# Fitting a helical minibinder to a fructose-specific PTS component

A site that mixes hydrophobic side chains with charged and polar groups poses a double problem: a binder must cover the former without stranding the latter away from water or a bonding partner. The fructose-specific EIIABC component of the phosphotransferase system (PTS) from a Lentisphaerota bacterium presented such a site, with methionines, leucines and a valine lying among arginines, serines and glutamines. The sequence used may represent a single domain of the protein.

Target sequence: MSKVSFTKYLTKDSIMILHGQDKKSIFDQMVARVADVAHLDRDVVSRLVWKRENMMPTGVGQGLGLPHIRVERMDEPVILVGVCANPVADYETQDGNPVRVIVFIAADDADQEGYLGLLSSVSAKMRNAALVEEILENITKPAQILKLVKD

Starting binder, 68 residues: MTEKELQKKVKKLLKAIENSKNDDELELVALLVVKLQMAANVPGAEKYFDALDKGIVKQVKKLEAEAQ

Predicted complex (target, then binder):
């Protein structure tokens, strides 16, 4: 199962500070950025992520949201780390902790094993509760956030 | 839950979908694996895991009915 970690695909430009307190506003910001970076139609990205989210909410606990989509003919994954200035009140989570950090993954739909590996690498890193707290403490410092996540 | 118990549950879930061609099943199990990994050290997480397993069974049954 071991594949490349999601952190391989991150640069300082992958770090976003997200504003707003509702899930739709947060998703709109990330969808716009993913569509721009991946050269995809914004409406397509939005439909894919909401289809995925409506199947089972992606608030996976410990402050982490993990919206993810698969896209046809995508050369490399596009991965963004969003840091929420405020808790996202209506983002349903498995443990009741409000979402404060979001990792959005867009990956090629033909690479099932790689896709599963990317998702698993996020949880392997982010299940460390101290990391989410450190990210929040550095919300004004995207380069430090990148360093913390890549650690 | 112990790390050994977690790895066993993860292997079981991944085994269940290794030959699946149903995208919805893939997405449900992938998310369940992440949720298990995120909850591994949280006290009381076992109640949540039972609910997730039941939710997945219910969702799979719904998808099967829609295919008819």
């Amino acid at each position: 199962m071991s594949k490349v970690s999601f952190t391989k695909y991150l640069t300082k430009d992958s770090i976003m500070i997200l504003h707003g307190q509702d899930k739709k506003s947060i998703f709109d910001q990330m969808v716009a950025r993913v569509a721009d970076v991946a050269h995809l139609d914004r409406d397509v990205v939005s439909r894919l992520v909401w289809k995925r989210e409506n199947m089972m909410p992606t608030g996976v606990g410990q402050g982490l949201g993990l919206p993810h989509i698969r896209v046809e003919r995508m050369d490399e994954p596009v991965i963004l780390v969003g840091v929420c200035a405020n808790p996202v009140a209506d983002y349903e989570t498995q443990d009741g902790n409000p979402v404060r950090v979001i990792v959005f993954i867009a990956a090629d739909d033909a690479d099932q094993e790689g896709y599963l590996g990317l998702l698993s690498s996020v949880s392997a890193k982010m299940r460390n509760a101290a990391l989410v707290e450190e990210i929040l403490e550095n919300i004004t410092k995207p380069a430090q956030i990148l360093k913390l996540v890549k650690d | 839950m112990t790390e050994k118990e977690l790895q066993k549950k993860v292997k079981k879930l991944l085994k269940a979908i290794e030959n699946s061609k149903n995208d919805d099943e893939l997405e449900l199990v992938a998310l369940l694996v992440v949720k298990l990994q995120m909850a591994a050290n949280v006290p009381g997480a076992e109640k949540y895991f039972d609910a997730l397993d039941k939710g997945i069974v219910k969702q799979v049954k719904k998808l099967e009915a829609e295919a008819q």

Every structure and outcome described here was computed, and none was measured.

The starting binder laid its second helix across the site. At one end, binder Asp23 and Glu27 met target Arg70; toward the other, binder Val34 and Met38 rested on a hydrophobic patch around target Val60. Each trial made one replacement in the parent, meaning the best design up to that point.

## Trial 1. I56M

Binder Ile56, in helix 3, had no consistent contact with the target. Exchanging it for methionine was predicted to be neutral. The new side chain found no lasting partner either, and the parent was kept.

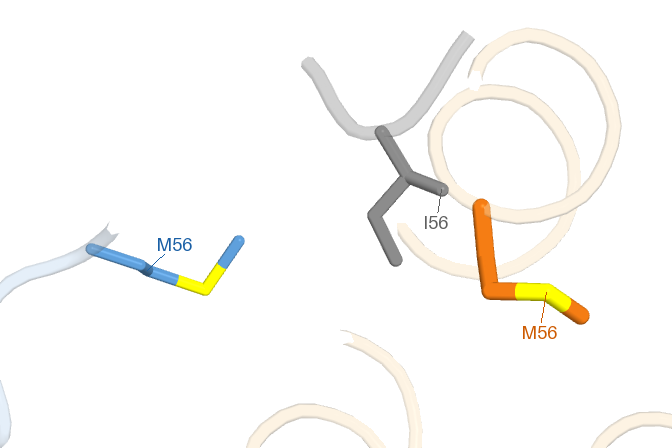
I56M is shown with target Met56, with the old side chain in gray, the new one in orange and the target in blue, as in all the close-ups. Here and below, any dashes link polar atoms that lie close in one sampled model; a bond that most other predictions lack is treated as absent in the text.

## Trial 2. K35R

Binder Lys35, in helix 2, lay against target Met56, Val60 and Gln94, and hydrogen-bonded to the Pro57 backbone and, through a backbone group, to Gln94. The arginine variant ranked about level with the parent and was not adopted. It reproduced all these contacts, probably because both residues carry a positive hydrogen-bond donor on a long aliphatic stem.

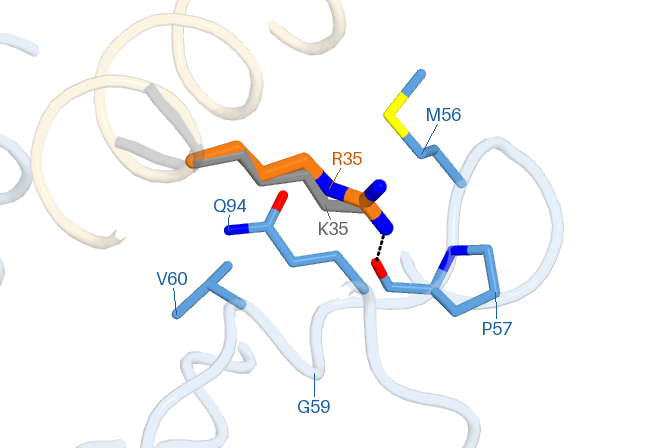
K35R is shown with target Met56, Pro57, Gly59, Val60 and Gln94.

## Trial 3. E27Y

Binder Glu27, in helix 2, formed salt bridges with target Arg52 and Arg70 and hydrogen bonds with His68 and Tyr115. Tyrosine in its place was predicted to strengthen binding greatly, and this variant became the parent.

Tyr27 hydrogen-bonded to target Arg70 and lay against Arg70, Gln112, Tyr115 and Leu116. Changes extended along the interface: binder Asp23 traded Arg70 for Gln112, Leu31 reached His68, Gln37 gained a backbone hydrogen bond with Arg127, and Glu3 lost its salt bridge to that arginine. The gain may therefore have come from a better seating of the whole helix as much as from the ring itself.

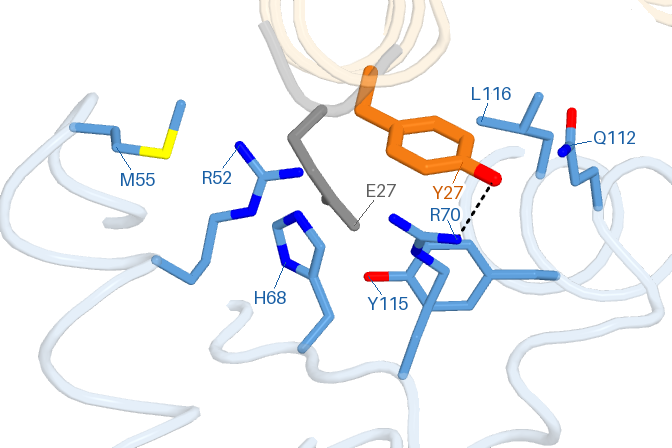
E27Y is shown with target Arg52, Met55, His68, Arg70, Gln112, Tyr115 and Leu116.

## Trial 4. D23N

Binder Asp23, early in helix 2, now hydrogen-bonded to target Gln112. Replacing the acid with its amide left predicted binding essentially unchanged, so aspartate stayed. Asn23 only grazed Gln112, which suggested that neither the charge nor that bond contributed much in this parent.

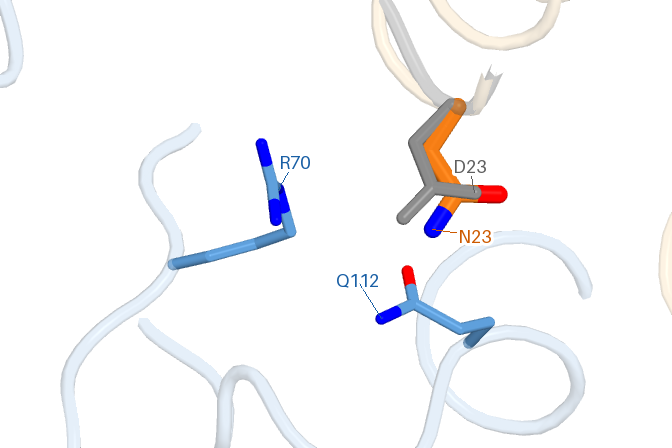
D23N is shown with target Arg70 and Gln112.

## Trial 5. G55A

Binder Gly55, in helix 3, made no sustained contact with the target. Alanine here ranked far worse and was rejected. It made no lasting contact either, and binder Asp23 even regained a salt bridge to target Arg70, so the contacts did not explain the loss. One possibility is that the added methyl group crowded the binder's own helices.

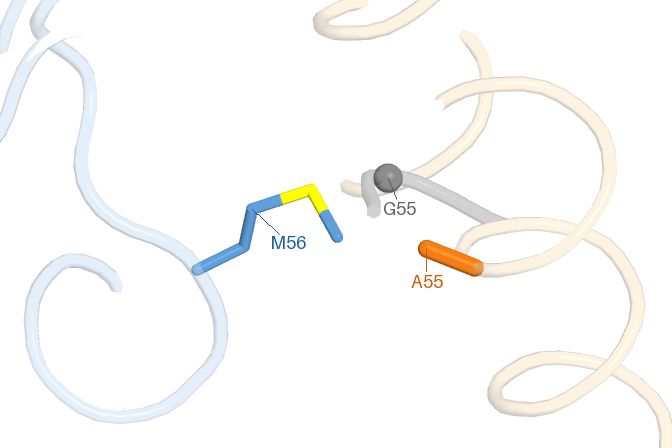
G55A is shown with target Met56, with the earlier binder superimposed on the variant's pose.

## Trial 6. E64R

Binder Glu64, late in helix 3, only brushed target Gln112. Reversing its charge with arginine was predicted to destabilize the complex severely, and glutamate was retained. The variant could not be placed reliably on the target. A long cation may have been unwelcome near target Arg70, although no dependable structure was available to confirm this.

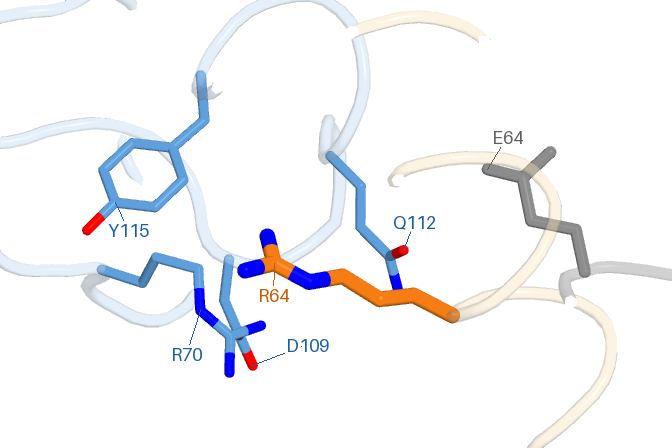
E64R is shown superimposed on the parent's pose, with target Arg70, Asp109, Gln112 and Tyr115.

## Trial 7. I56M

In the Tyr27 parent, binder Ile56 had come to rest against target Leu116, giving this replacement a new setting. Methionine ranked about the same and was set aside. It kept the Leu116 contact, while binder Leu31 gained target Thr58 and Tyr27 lost its hydrogen bond to Arg70. Either hydrophobic side chain apparently sufficed to cover the leucine.

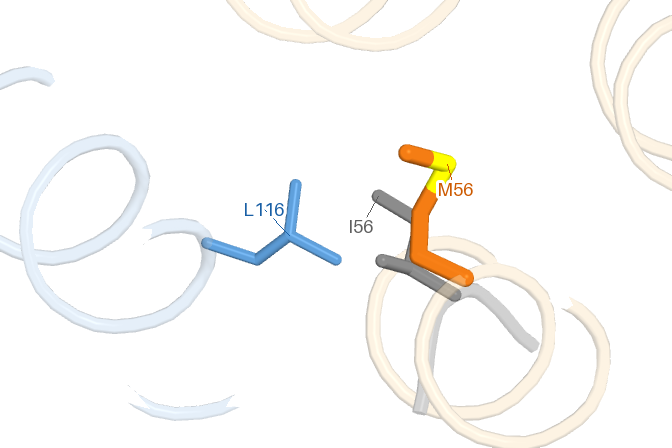
I56M is shown with target Leu116.

## Trial 8. K61D

Binder Lys61, in helix 3, made only glancing contact with target Glu113. Aspartate was predicted to be neutral, and the parent stood. Although the replacement brought like charges close together, water probably screened them at this edge of the interface.

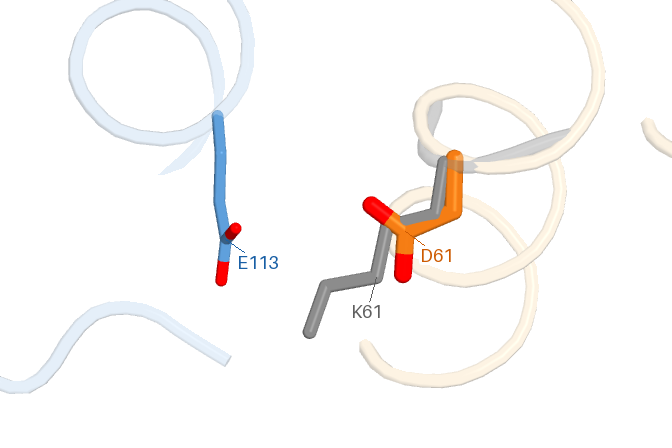
K61D is shown with target Glu113.

## Trial 9. V57Y

Binder Val57, in helix 3, leaned on target Glu113. The much larger tyrosine made no appreciable difference to predicted binding and was not carried forward. Its ring also reached target Met1, and binder Lys61 formed a salt bridge with Glu113. These peripheral additions seemed to be worth little.

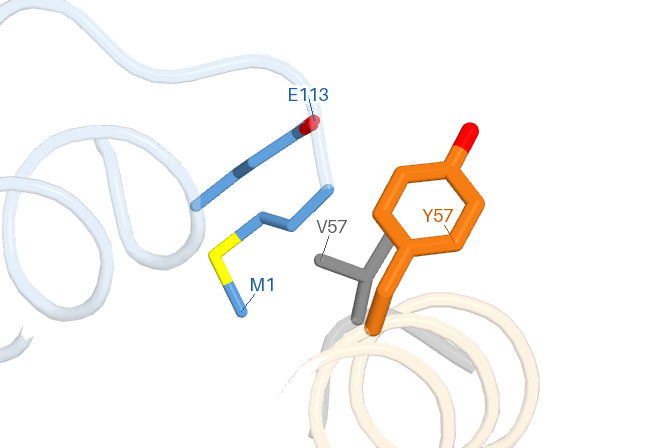
V57Y is shown with target Met1 and Glu113.

## Trial 10. K35D

Binder Lys35 still lay along target Val60 and Gln94 and hydrogen-bonded to the Pro57 backbone. The aspartate variant was expected to be a much weaker binder and was discarded. No trustworthy pose emerged for it. A short carboxylate cannot donate a hydrogen bond to a backbone carbonyl and offers little nonpolar surface, so it probably failed at both tasks that lysine and arginine had performed.

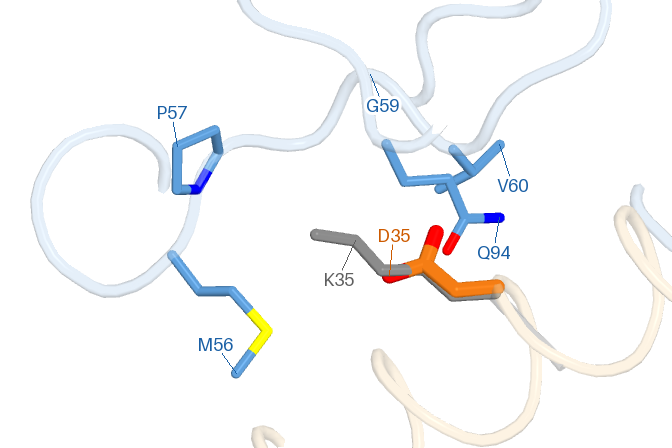
K35D is shown superimposed on the parent's pose, with target Met56, Pro57, Gly59, Val60 and Gln94.

## Trial 11. Q37K

Binder Gln37, late in helix 2, touched and hydrogen-bonded to target Ser123, and had a backbone hydrogen bond with Arg127. Lysine was predicted to stabilize the complex, and the variant became the new parent. Lys37 preserved the packing on Ser123 and the Arg127 bond, but directed its side-chain hydrogen bond to Ser120. Its longer, flexible chain plausibly let it lie along one serine while reaching the other.

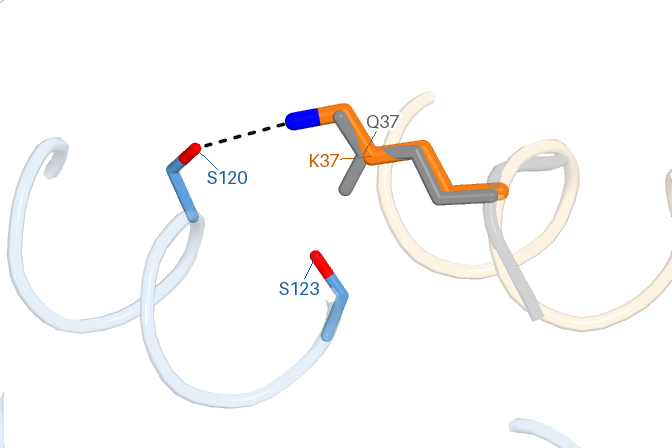
Q37K is shown with target Ser120 and Ser123.

## Trial 12. M38Q

Binder Met38, at the end of helix 2, nestled among target Val60, Leu64, Ser123, Met126 and Arg127. Glutamine, similar in length but polar, was predicted to be strongly deleterious, and methionine was kept.

Gln38 gained hydrogen bonds to target Ser123 and the Gly61 backbone but lost contact with Leu64 and Met126, while binder Val34 came away from Leu119. The new bonds probably could not repay the cost of stripping water from an amide and giving up hydrophobic packing.

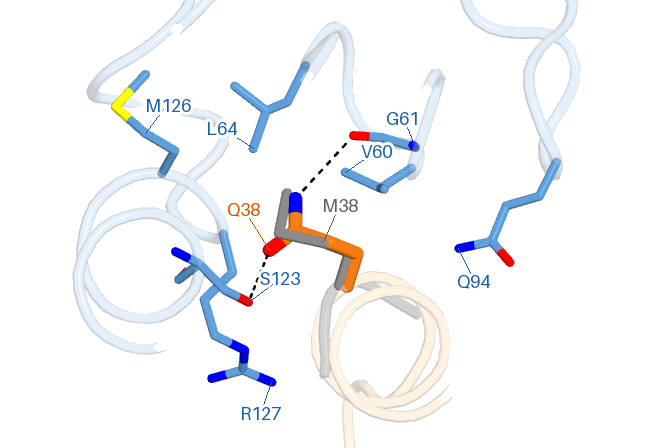
M38Q is shown with target Val60, Gly61, Leu64, Gln94, Ser123, Met126 and Arg127.

## Trial 13. D53N

Binder Asp53, in helix 3, touched target Met1 and hydrogen-bonded to Ser120. Asparagine ranked worse, so the parent was unchanged. The Met1 contact survived, but the bond to Ser120 did not. A carboxylate is a stronger acceptor than an amide, which may explain why a nearly identical shape was not enough.

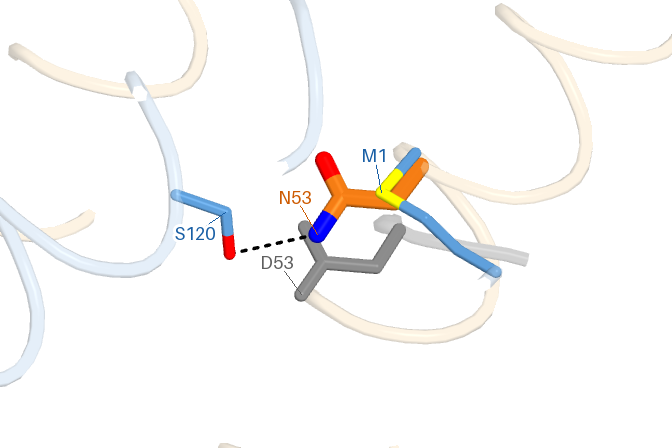
D53N is shown with target Met1 and Ser120.

## Trial 14. E64Q

Binder Glu64 remained at the fringe of target Gln112. Removing its charge with glutamine was predicted to be neutral, despite a new hydrogen bond to Gln112, and the replacement was not kept. The negative charge thus appeared dispensable, and the penalty in trial 6 more likely arose from the positive charge or bulk of arginine.

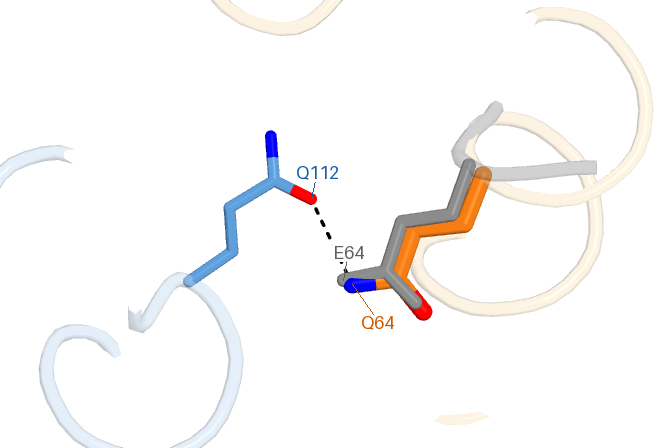
E64Q is shown with target Gln112.

## Trial 15. K37H

Binder Lys37 lay across target Ser123, with a hydrogen bond to Ser120 and a backbone bond to Arg127. Histidine was predicted to weaken binding drastically, and lysine stayed. The variant's position on the target was uncertain. Since glutamine and lysine had both been accommodated, the shorter, rigid imidazole may have been unable to follow their path along the target helix.

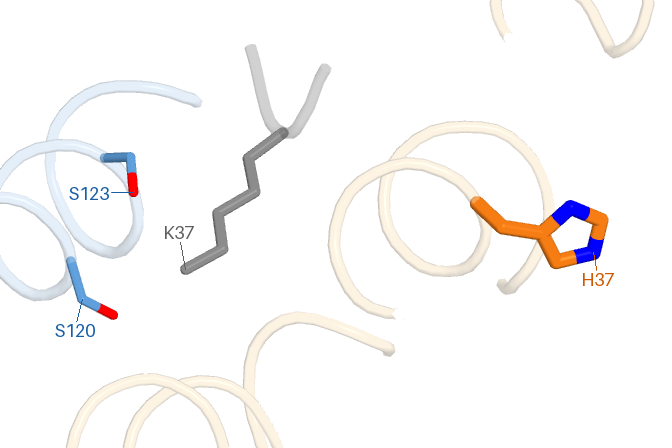
K37H is shown superimposed on the parent's pose, with target Ser120 and Ser123.

## Trial 16. K35L

Binder Lys35 combined packing against target Val60 and Gln94 with hydrogen bonds to Pro57 and Gln94. The leucine variant ranked far worse and was dropped. Leu35 retained the packing but neither bond, and binder Leu31 and Val34 lost target His68 and Leu119, respectively. Together with the arginine and aspartate variants, this suggested that the position needed a long side chain ending in a donor.

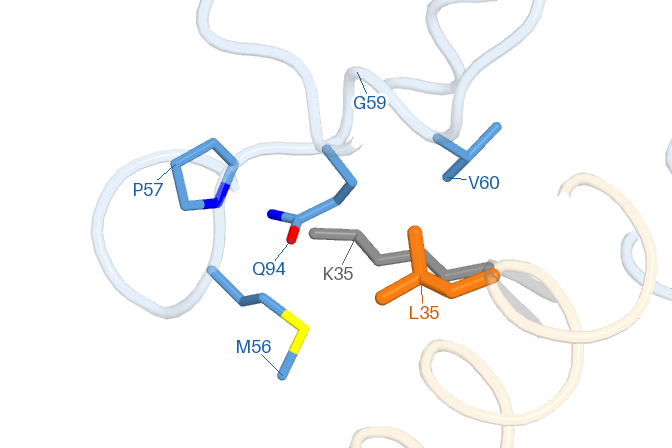
K35L is shown with target Met56, Pro57, Gly59, Val60 and Gln94.

## Trial 17. V57I

In this parent, binder Val57 touched both target Met1 and Glu113. Isoleucine was expected to bind about equally well, and valine remained. Ile57 contacted only Glu113, and several contacts elsewhere shifted. As with tyrosine, side-chain size seemed to matter little at this rim position.

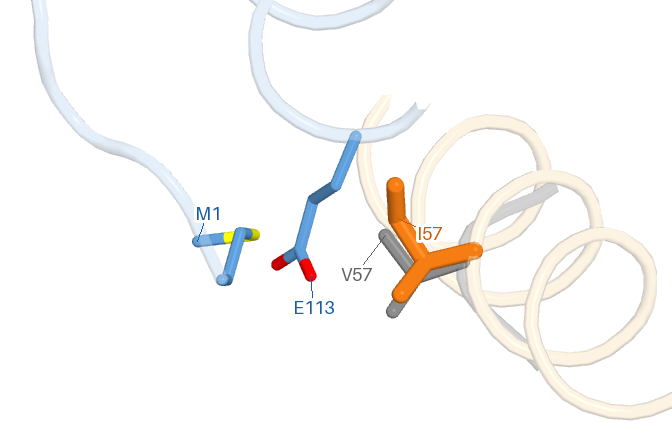
V57I is shown with target Met1 and Glu113.

## Trial 18. Y27D

Binder Tyr27 lay against target Arg70, Gln112, Tyr115 and Leu116, its hydrogen bond now going to Gln112. Aspartate was predicted to be beneficial, and this variant became the parent.

Asp27 formed salt bridges with target Arg52 and Arg70 while keeping the Gln112 bond and Tyr115 contact, and binder Leu26 settled onto Leu116. Charge alone could not explain the gain, because the original glutamate had paired with the same arginines yet ranked far below tyrosine. The shorter acid may have reached them while preserving a favorable seating of the helix. The two acids were never compared in otherwise identical binders, however.

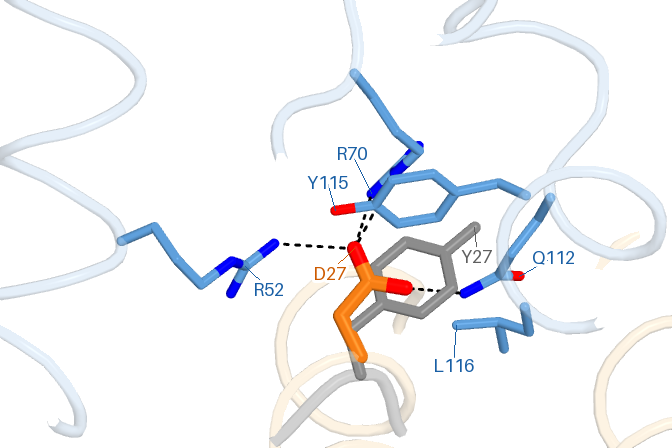
Y27D is shown with target Arg52, Arg70, Gln112, Tyr115 and Leu116.

## Trial 19. L31Q

Binder Leu31, midway along helix 2, rested against target Met56 and His68. Glutamine ranked about the same, so leucine was retained. Gln31 packed against target Met56, Thr58 and Val60 and hydrogen-bonded to Arg52 and the Pro57 backbone. Meanwhile, binder Lys35 lost its bond to Pro57, and Asp27 lost its bonds to Arg70 and Gln112. The gains and losses apparently cancelled.

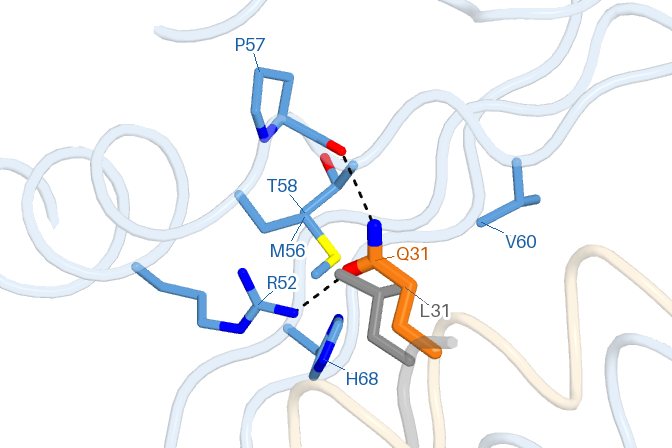
L31Q is shown with target Arg52, Met56, Pro57, Thr58, Val60 and His68.

## The resulting design

The best design came from trial 18 and differed from the start by E27D/Q37K. It ranked far better than the starting binder, and its interface was predicted with confidence.

Final binder: MTEKELQKKVKKLLKAIENSKNDDELDLVALLVVKLKMAANVPGAEKYFDALDKGIVKQVKKLEAEAQ

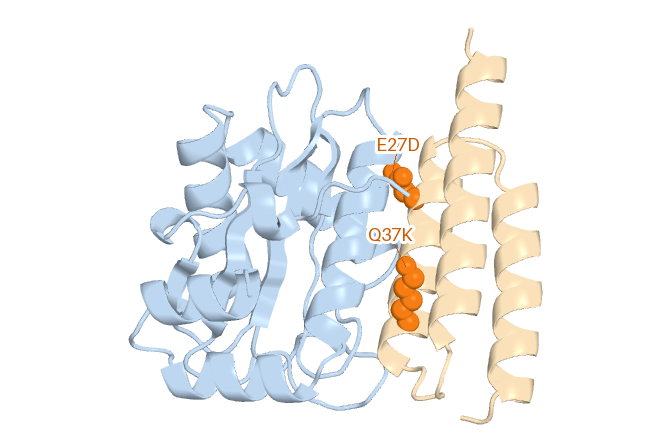
The whole final complex is shown with the target in pale blue, the binder in pale orange and the side chains that differ from the start as orange spheres.

## What the target asked of a binder

The predictions favored an interface carried by helix 2, with different chemistry at successive positions. Binder position 27 did best with a short acid between target Arg52 and Arg70, although tyrosine also outranked glutamate. Position 35 called for a long, positive donor, lysine or arginine, beside the target's Pro57 backbone. Position 37 favored lysine reaching Ser120, and position 38 favored hydrophobic methionine among Val60, Leu64 and Met126. In helix 3, aspartate at position 53 supplied a further bond to Ser120.

Binder positions 23, 31, 56, 57 and 61 tolerated the replacements tried, but none offered a predicted gain. The predictions argued against aspartate or leucine at 35, histidine at 37, glutamine at 38 and asparagine at 53. They also disfavored alanine at 55 and arginine at 64, even though both positions had little or no contact with the target.